Designing a nanobody against a Uma2 family endonuclease

The starting design is a nanobody (VHH) that lies with its CDR2 and CDR3 loops along a strand region of the target, a Uma2 family endonuclease from Chloroflexota. All structures and outcomes here are computed predictions, and none comes from an experiment. Residues are numbered sequentially along each chain, not by an antibody scheme.

Target: MAADPRGLSMSVEEYLELDRNSLDTRYEYIDGYVYMLAGGTADHSTIGINVITLLHRLLHSSSCRVYNSDLRVRLSKKRFVYPDVTVSCDPRDRGKIDIVEYPRLIVEVLSPSTEGYDRGRKFSYYRACPVLQEYVLIDAQRQAVEVFRRETENLWTLHPFGPGDTIELTSIGVSFLIDAVYENVMLPDDSPADA

Starting design: DVQLVESGGGLVHPGGSLRLSCAASGRTSSIIAMGWFRQAPGKDREFVAAISWSNGFTYYADSVQGRFTISRDNDKNSVYLQMNSLKPEDTAVYYCAAARRGALVSDPDNYDYWGRGTQVTVSS

Backbone model:
């Protein structure tokens, strides 16, 4: 999504009323401006489902809960987003109806139209959220997952994963094969000869 | 299947050190992580440490961070737990465990294979 206004500027209170009352569209809010969300492809949706299902299963005995793209996440007083997957492990998020305020890990599934934004300006908004520990970017075109991990308040490290690798999400203590992310996804370079 | 055999347990004075070993045999190519758990009498089994098999990333329980070090030798299909600055509360049976698929590394229910355990006693 571009950083320029989409014709709407409003207060947080006005945004929340708009977004809560919207029947068929979700809106993100960044620093006074509202942005309409677009739908994804079948592969984008399948990757999201794989991640949600996997993490839901692995985290069932823990204090963490996994949310899909239907739940609003508050990054700051003036920033609200709908990531593809959100994990919160904070009891203060328990019992809230329509929001996560303490995201520990966020996953975005990349598309060609959103990759620049997700890697650039959107990541800067995530870095500014002090409770967020890991930001995961999943490529929908090939087996590639990048984990950006907070080491200190202002220091992040990049951990890339590719075919055959085991992904580590240290903020939530889970480990799994990258293959699980791409189950039932037909990638352009999924030739039998590439095994 | 995978079989796990622990060794290296024993009696040690507080402040001492022990090194536990766990040798894996059988169909070990499917292991993605190995870990150590411990169980004191009358208590639930608790997580100690784990290591990812492919990239060697390590995980530690808060109670052992900085004192214990997990390591691996993929050529020998073995993991090791170096235990330094041992305390009486470290007294327990220590179990080696292995996971074949995704794991919450601290959850014993996520591990598919278990060793028989080795006793560690820290006593003056």
């Amino acid at each position: 999504m571009a950083a320029d206004p989409r014709g709407l500027s409003m207060s947080v209170e006005e945004y929340l009323e708009l977004d809560r009352n919207s029947l068929d569209t979700r809106y993100e809010y960044i620093d006074g401006y509202v942005y309409m969300l677009a739908g994804g492809t079948a592969d984008h949706s399948t990757i999201g489902i794989n991640v949600i299902t996997l993490l839901h299963r692995l985290l069932h005995s823990s204090s963490c809960r996994v949310y899909n793209s239907d739940l609003r996440v508050r990054l700051s007083k003036k920033r609200f987003v709908y990531p593809d997957v959100t994990v919160s492990c904070d009891p203060r998020d328990r019992g809230k109806i329509d929001i996560v305020e303490y995201p520990r890990l966020i996953v975005e599934v990349l598309s060609p139209s959103t990759e620049g934004y997700d890697r650039g300006r959107k990541f800067s908004y995530y870095r500014a959220c002090p409770v967020l520990q890991e930001y995961v970017l999943i490529d929908a075109q090939r087996q590639a997952v990048e984990v950006f991990r907070r080491e200190t308040e202002n220091l992040w490290t990049l951990h890339p994963f590719g075919p055959g690798d085991t992904i580590e999400l240290t903020s939530i203590g889970v480990s799994f094969l990258i293959d699980a992310v791409y189950e039932n996804v037909m990638l352009p370079d999924d030739s039998p000869a590439d095994a | 299947d995978v079989q796990l055999v622990e060794s290296g347990g024993g009696l040690v004075h507080p402040g001492g050190s022990l090194r536990l070993s766990c040798a894996a045999s059988g169909r070990t190519s499917s292991i993605i992580a190995m870990g150590w758990f411990r169980q004191a009498p009358g208590k639930d089994r608790e997580f100690v440490a784990a290591i990812s098999w492919s990239n060697g990333f390590t995980y530690y329980a808060d109670s052992v961070q900085g004192r214990f070090t997990i390591s691996r030798d993929n050529d020998k299909n073995s993991v090791y737990l170096q235990m330094n600055s041992l305390k009486p509360e470290d007294t327990a049976v220590y179990y080696c465990a292995a996971a074949r698929r995704g794991a919450l590394v601290s959850d014993p229910d996520n591990y598919d294979y278990w060793g028989r355990g080795t006793q560690v006693t820290v006593s003056s």

In the binder's CDR3, Ala103 and Val105 form backbone hydrogen bonds with target Ser175 and Gly173, Leu104 rests on Gly173 and Val174, and Asp107 hydrogen-bonds to Ser61. In CDR2, Ser52, Asn55, Phe57 and Tyr59 gather around target Glu168. Ile32 of CDR1 touches target Leu177. This is the first working design, against which mutations are judged until another replaces it.

Binder Ala103 and Val105 pair with the target through their backbones. What happens when both side chains shrink, in A103G/V105S?

Result: The modelled interface deteriorates, and the binder has no reliable placement. Glycine and serine may leave this stretch too flexible to pair with the target strand.

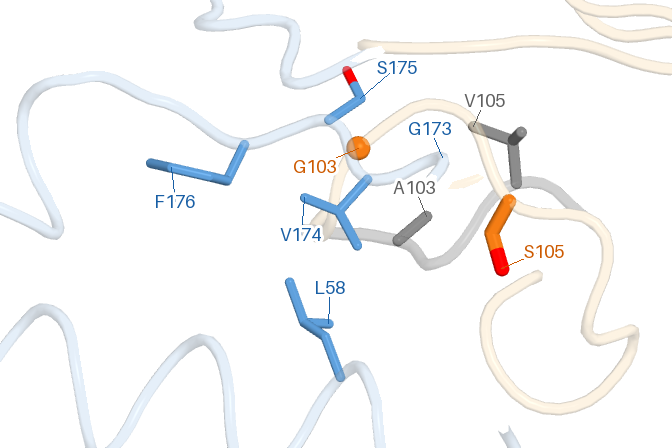
A103G/V105S overlaid on the earlier pose near target Gly173 and Ser175, with old side chains gray, new ones orange and target residues blue. Each close-up shows one of several predicted models, with close polar atoms joined by dashes; some don't hold up in repeat predictions, and the text doesn't count them.

How does I32M/V105T fare, given that binder Ile32 touches target Leu177 and Val105 bonds to Gly173?

Result: It is a poorer predicted binder, with an uncertain pose. Threonine has valine's shape but is polar, and methionine is more flexible than isoleucine; either could be responsible.

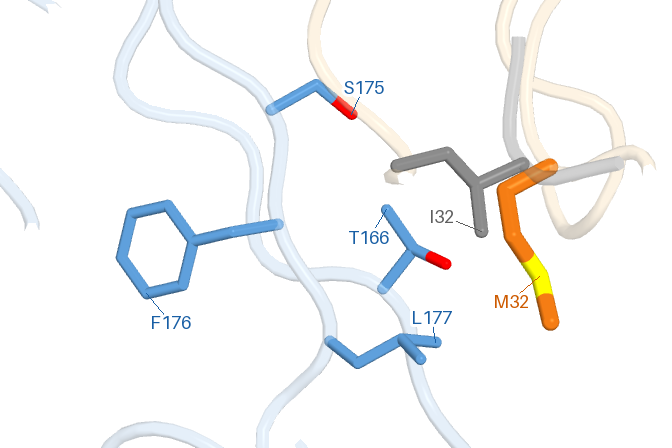
I32M overlaid on the earlier pose, beside target Thr166, Ser175 and Leu177.

Binder Tyr59 hydrogen-bonds to target Glu168 and lies against Thr170 and Gly173, while Arg101 only grazes Ser175. What does Y59D/R101F do?

Result: The design underperforms in silico and finds no dependable pose. Aspartate removes the ring and brings negative charge near Glu168, a plausible cost, though Phe101 may contribute.

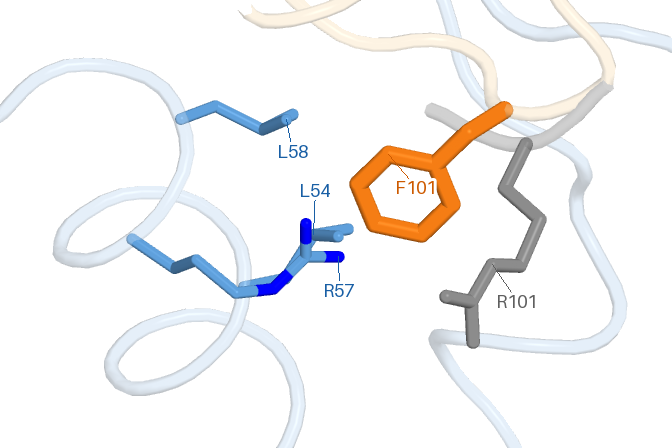
R101F overlaid on the earlier pose, near target Leu54, Arg57 and Leu58.

Binder Ser52 hydrogen-bonds to target Glu168, and Gly102 brushes Leu58, Ser175 and Phe176. What comes of adding a methyl group to each, in S52T/G102A?

Result: The modelled interface improves, and this becomes the working design. Thr52 keeps the hydrogen bond and also presses against Glu168, while Ala102 meets Leu58 and Phe176. Binder Arg101 gains a backbone bond with Leu177 and Ile32 reaches Thr166 and Ser175, although the Asn55–Thr166 and Tyr59–Glu168 hydrogen bonds go. Both methyls probably fill spare room.

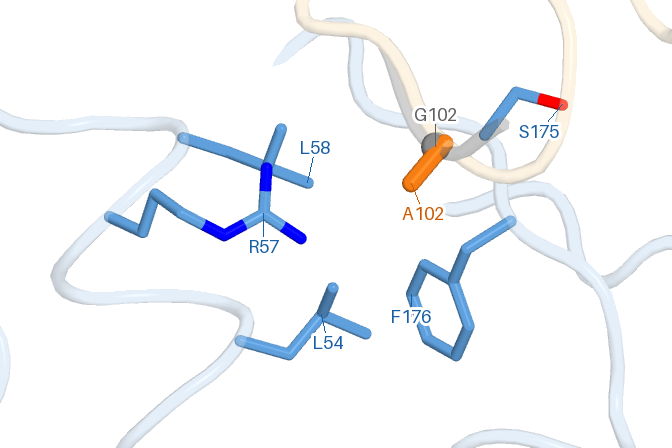
G102A beside target Leu58, Ser175 and Phe176.

With binder Phe57 resting on target Glu168 and Thr170, and Ala102 on Leu58 and Phe176, what follows from F57M/A102D?

Result: A large predicted loss follows, and the pose is unresolved. The likelier culprit is aspartate, whose charge would sit against hydrophobic side chains.

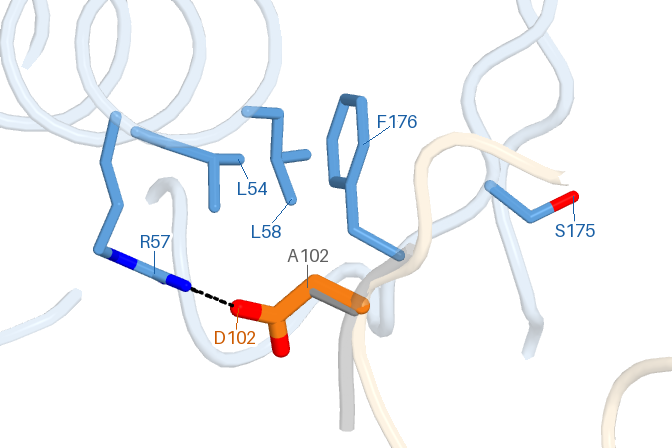
A102D with target Leu54, Arg57, Leu58 and Phe176.

Binder Ile32 now spans target Thr166, Ser175 and Leu177, and Tyr59 covers Gly173. How does I32G/Y59T compare?

Result: It is a much poorer predicted binder that cannot be placed with confidence. Both mutations remove bulk, presumably stripping away packing surface.

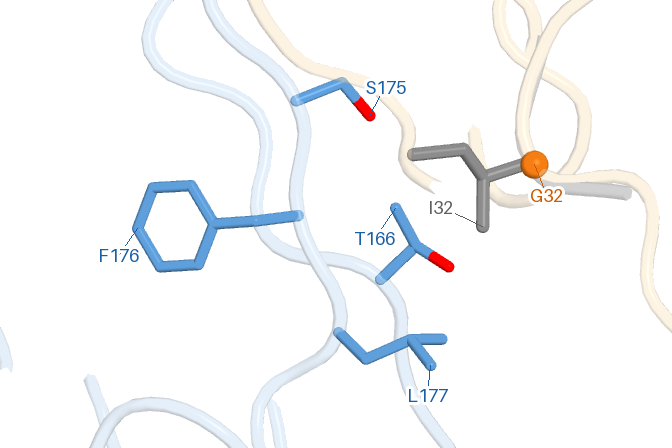
I32G overlaid on the earlier pose, near target Thr166, Ser175 and Leu177.

What does A102P/A103V do to CDR3, where Ala102 contacts target Leu58 and Phe176 and Ala103 pairs with Ser175?

Result: The modelled interface deteriorates sharply, leaving no trustworthy pose. Proline restricts the backbone and may distort the pairing, whereas valine generally suits strands, but this design cannot separate them.

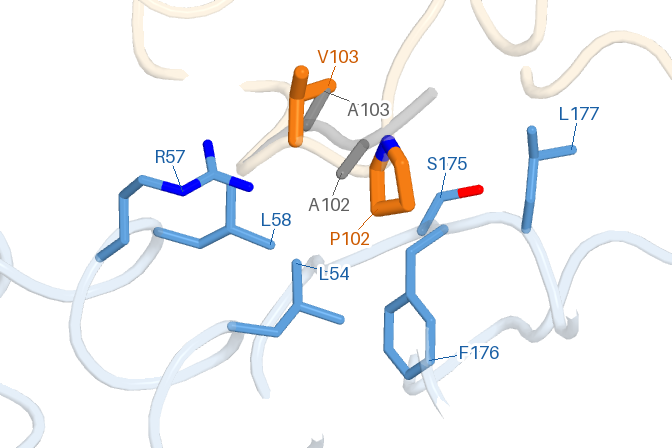
A102P/A103V overlaid on the earlier pose, with target Leu58, Ser175 and Phe176.

Binder Phe57 lies on target Glu168 and Thr170, and Tyr59 on Gly173. What is the effect of F57T/Y59F?

Result: The effect is a predicted loss. Thr57 hydrogen-bonds to Glu168 and still touches Thr170, while Phe59 covers Thr170 and Gly173. The new polar bond may not repay the hydrophobic packing given up at position 57.

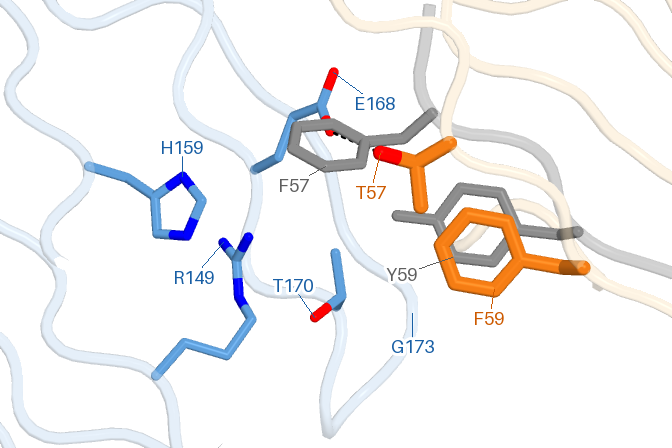
F57T/Y59F beside target Glu168, Thr170 and Gly173.

F57M/L104F replaces the same binder ring on Glu168 and Thr170, along with the leucine on target Gly173 and Val174. How does it perform?

Result: It underperforms in silico. Phe104 adds contacts with Leu58, Leu59, Ser62 and Ile172, but Met57 keeps only Thr170. Losing Glu168 may outweigh the additions, or the new ring may fit awkwardly.

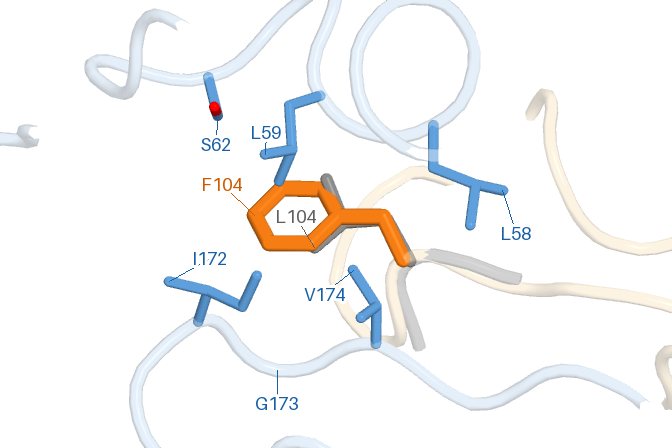
L104F among target Leu58, Leu59, Ser62, Ile172 and Val174.

Binder Arg101 pairs with the backbone of target Leu177, and Leu104 sits on Gly173 and Val174. What happens with charged replacements, R101E/L104R?

Result: This is a better predicted binder and the new working design. Glu101 keeps the backbone bond and adds packing against Leu177. Arg104 lies along Leu58, Ser62 and Val174 and hydrogen-bonds to Ser61 and the Leu58 backbone. Its long stem and polar tip seem suited to this junction of helix and loop, though Glu101 may share the credit.

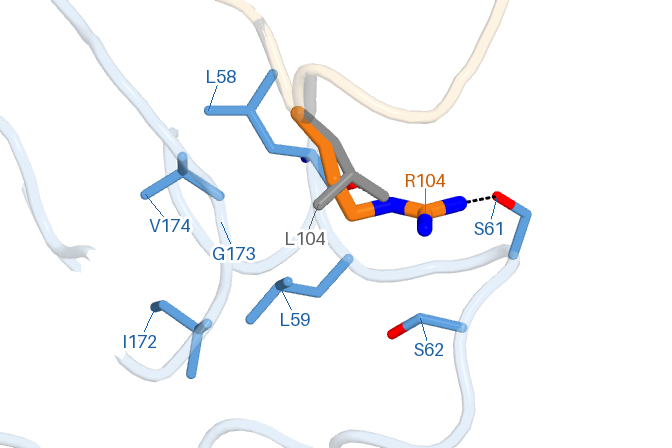
L104R with target Leu58, Ser61, Ser62 and Val174.

Binder Asn55 touches target Glu168, and Ala103 pairs with Ser175. What do the larger side chains of N55Y/A103L bring?

Result: Predicted binding is about unchanged, so the working design stays. Tyr55 trades Glu168 for Phe161, and Leu103 adds packing on Ser175 while keeping the backbone bond. Both may be tolerated, or their effects may cancel.

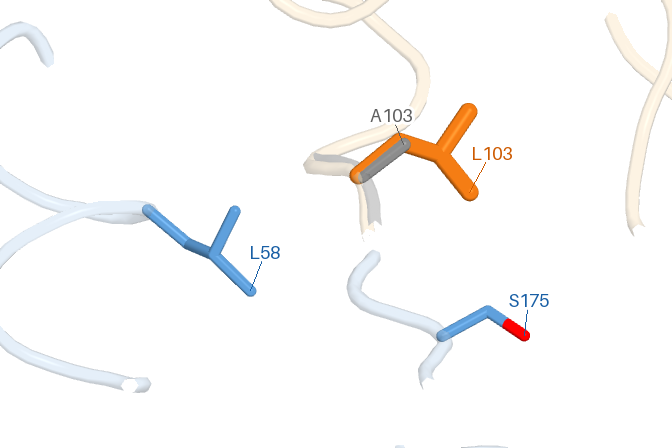
A103L near target Leu58 and Ser175.

How does I32L/A103M fare, with binder Ile32 on target Thr166, Ser175 and Leu177, and Ala103 bonded to Ser175?

Result: It underperforms badly in silico. Leu32 swaps Ser175 for Phe176, and Met103 both bonds to and leans on Ser175. Binder Glu101 loses Leu177, and Tyr59 leaves Gly173 for a hydrogen bond to Ser175. CDR2 gains contacts with Thr166, but the shifts suggest a less favorable seating overall.

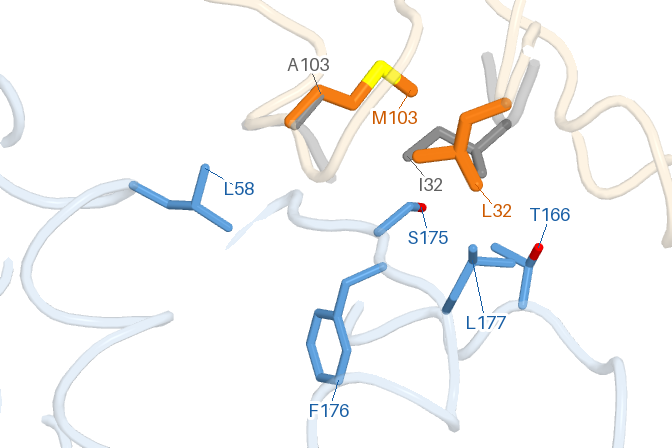
I32L/A103M with target Thr166, Ser175, Phe176 and Leu177.

Binder Arg104 reaches target Leu58, Ser61, Ser62 and Val174, while Phe57 lies over Glu168 and Thr170. What does F57H/R104T change?

Result: The predicted loss is large. His57 keeps its packing and adds a hydrogen bond to Glu168. Thr104 retains Val174 and the bond to Leu58 but loses Ser61, Ser62 and the Leu58 packing. Its short reach is a likely cause, although a polar residue at 57 may also cost.

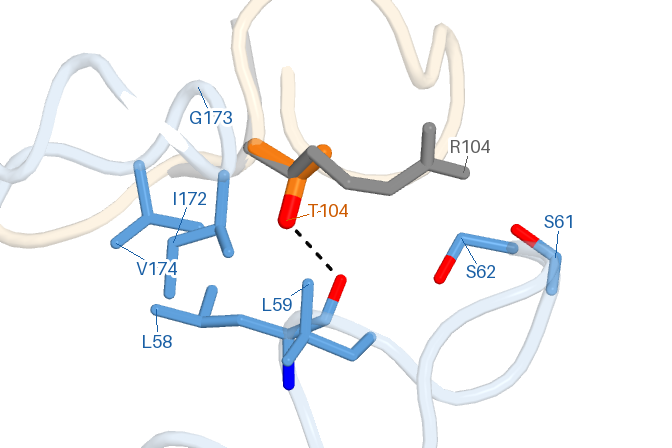
R104T near target Leu58, Ser61, Ser62 and Val174.

I32T/F57Y puts hydroxyls where the binder meets target Thr166, Ser175 and Leu177 (Ile32) and Glu168 and Thr170 (Phe57). How does the interface respond?

Result: In the model it deteriorates markedly. Thr32 exchanges Ser175 for Phe176, Tyr57 loses Glu168, and binder Tyr59 slips off Thr170. Neither hydroxyl gains a hydrogen bond to the target, so the added polarity probably goes unrewarded.

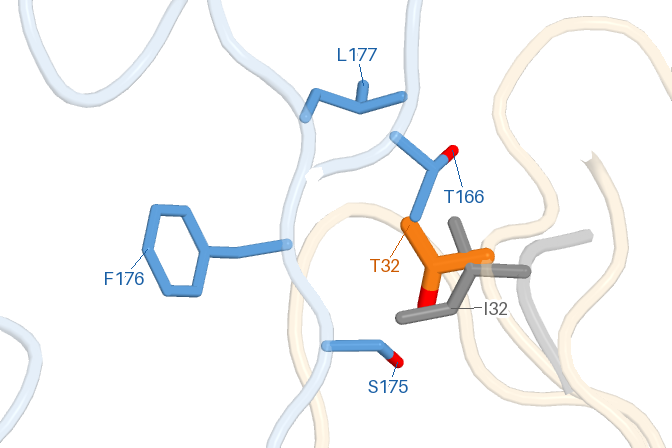
I32T beside target Thr166, Ser175, Phe176 and Leu177.

Binder Ser54 skims target Thr166 and Glu168, and Tyr59 rests on Thr170 and Gly173. What comes of S54R/Y59F?

Result: The modelled interface is neither better nor poorer, and the mutations are not kept. Arg54 forms a salt bridge with Asp165, touches Phe161 and hydrogen-bonds to Pro160 and Glu168, while Phe59 packs as tyrosine did. The contacts do not explain why so many additions yield no gain.

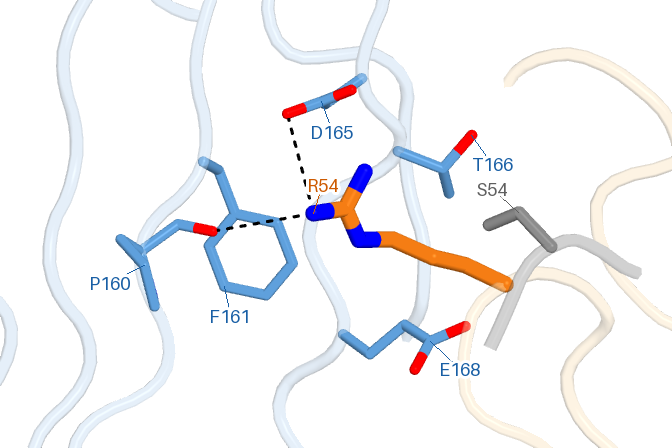
S54R with target Pro160, Phe161, Asp165 and Glu168.

What do the beta-branched side chains of F57I/A103V do, where binder Phe57 covers target Glu168 and Thr170 and Ala103 pairs with Ser175?

Result: The design outperforms the working design by a wide margin in silico and replaces it. Ile57 and Val103 keep the same partners, binder Arg104 gains Leu59, and Ile32 loses Leu177. So small a change in contacts hardly explains the gain. Valine may steady the strand conformation and isoleucine may fit more snugly. Val103's presence here also points to proline as the trouble in A102P/A103V.

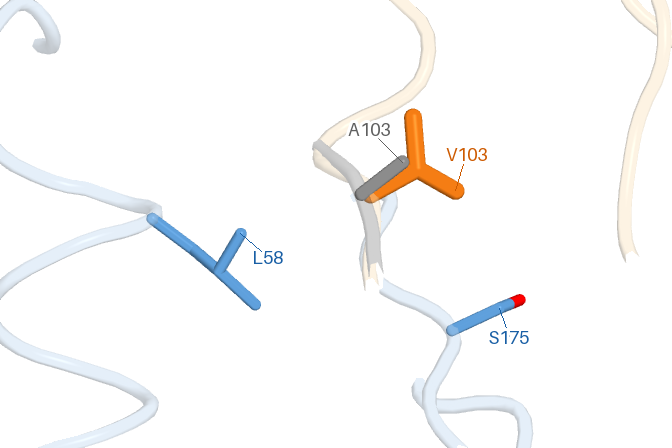
A103V beside target Leu58 and Ser175.

The best design overall carries S52T/F57I/R101E/G102A/A103V/L104R. It is a far better predicted binder than the start, and its interface is modelled with confidence.

Final design: DVQLVESGGGLVHPGGSLRLSCAASGRTSSIIAMGWFRQAPGKDREFVAAITWSNGITYYADSVQGRFTISRDNDKNSVYLQMNSLKPEDTAVYYCAAAREAVRVSDPDNYDYWGRGTQVTVSS

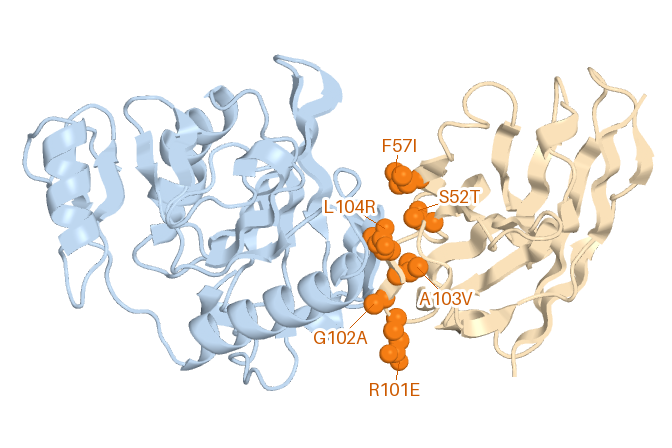
The final complex, target pale blue and binder pale orange, with side chains that differ from the start as orange spheres.

Since mutations came in pairs, preferences at single positions are inferences. The predictions favor a CDR3 that pairs through binder residues 101, 103 and 105 with the backbone of target Leu177, Ser175 and Gly173, with valine at 103 and 105. They favor small, nonpolar Ala102 against target Leu58 and Phe176, and long Arg104 reaching toward Leu58, Ser61 and Ser62. Around target Glu168, they favor hydrogen-bonding residues at binder positions 52, 54 and 55, with hydrophobic Ile57 and an aromatic ring at 59 over Thr170. Binder Ile32 is best kept, as every replacement accompanied a predicted loss. They disfavor charge or proline at 102, small or polar residues at 105, short ones at 59 and 104, and polar ones at 57. Extra contacts alone do not ensure a predicted gain.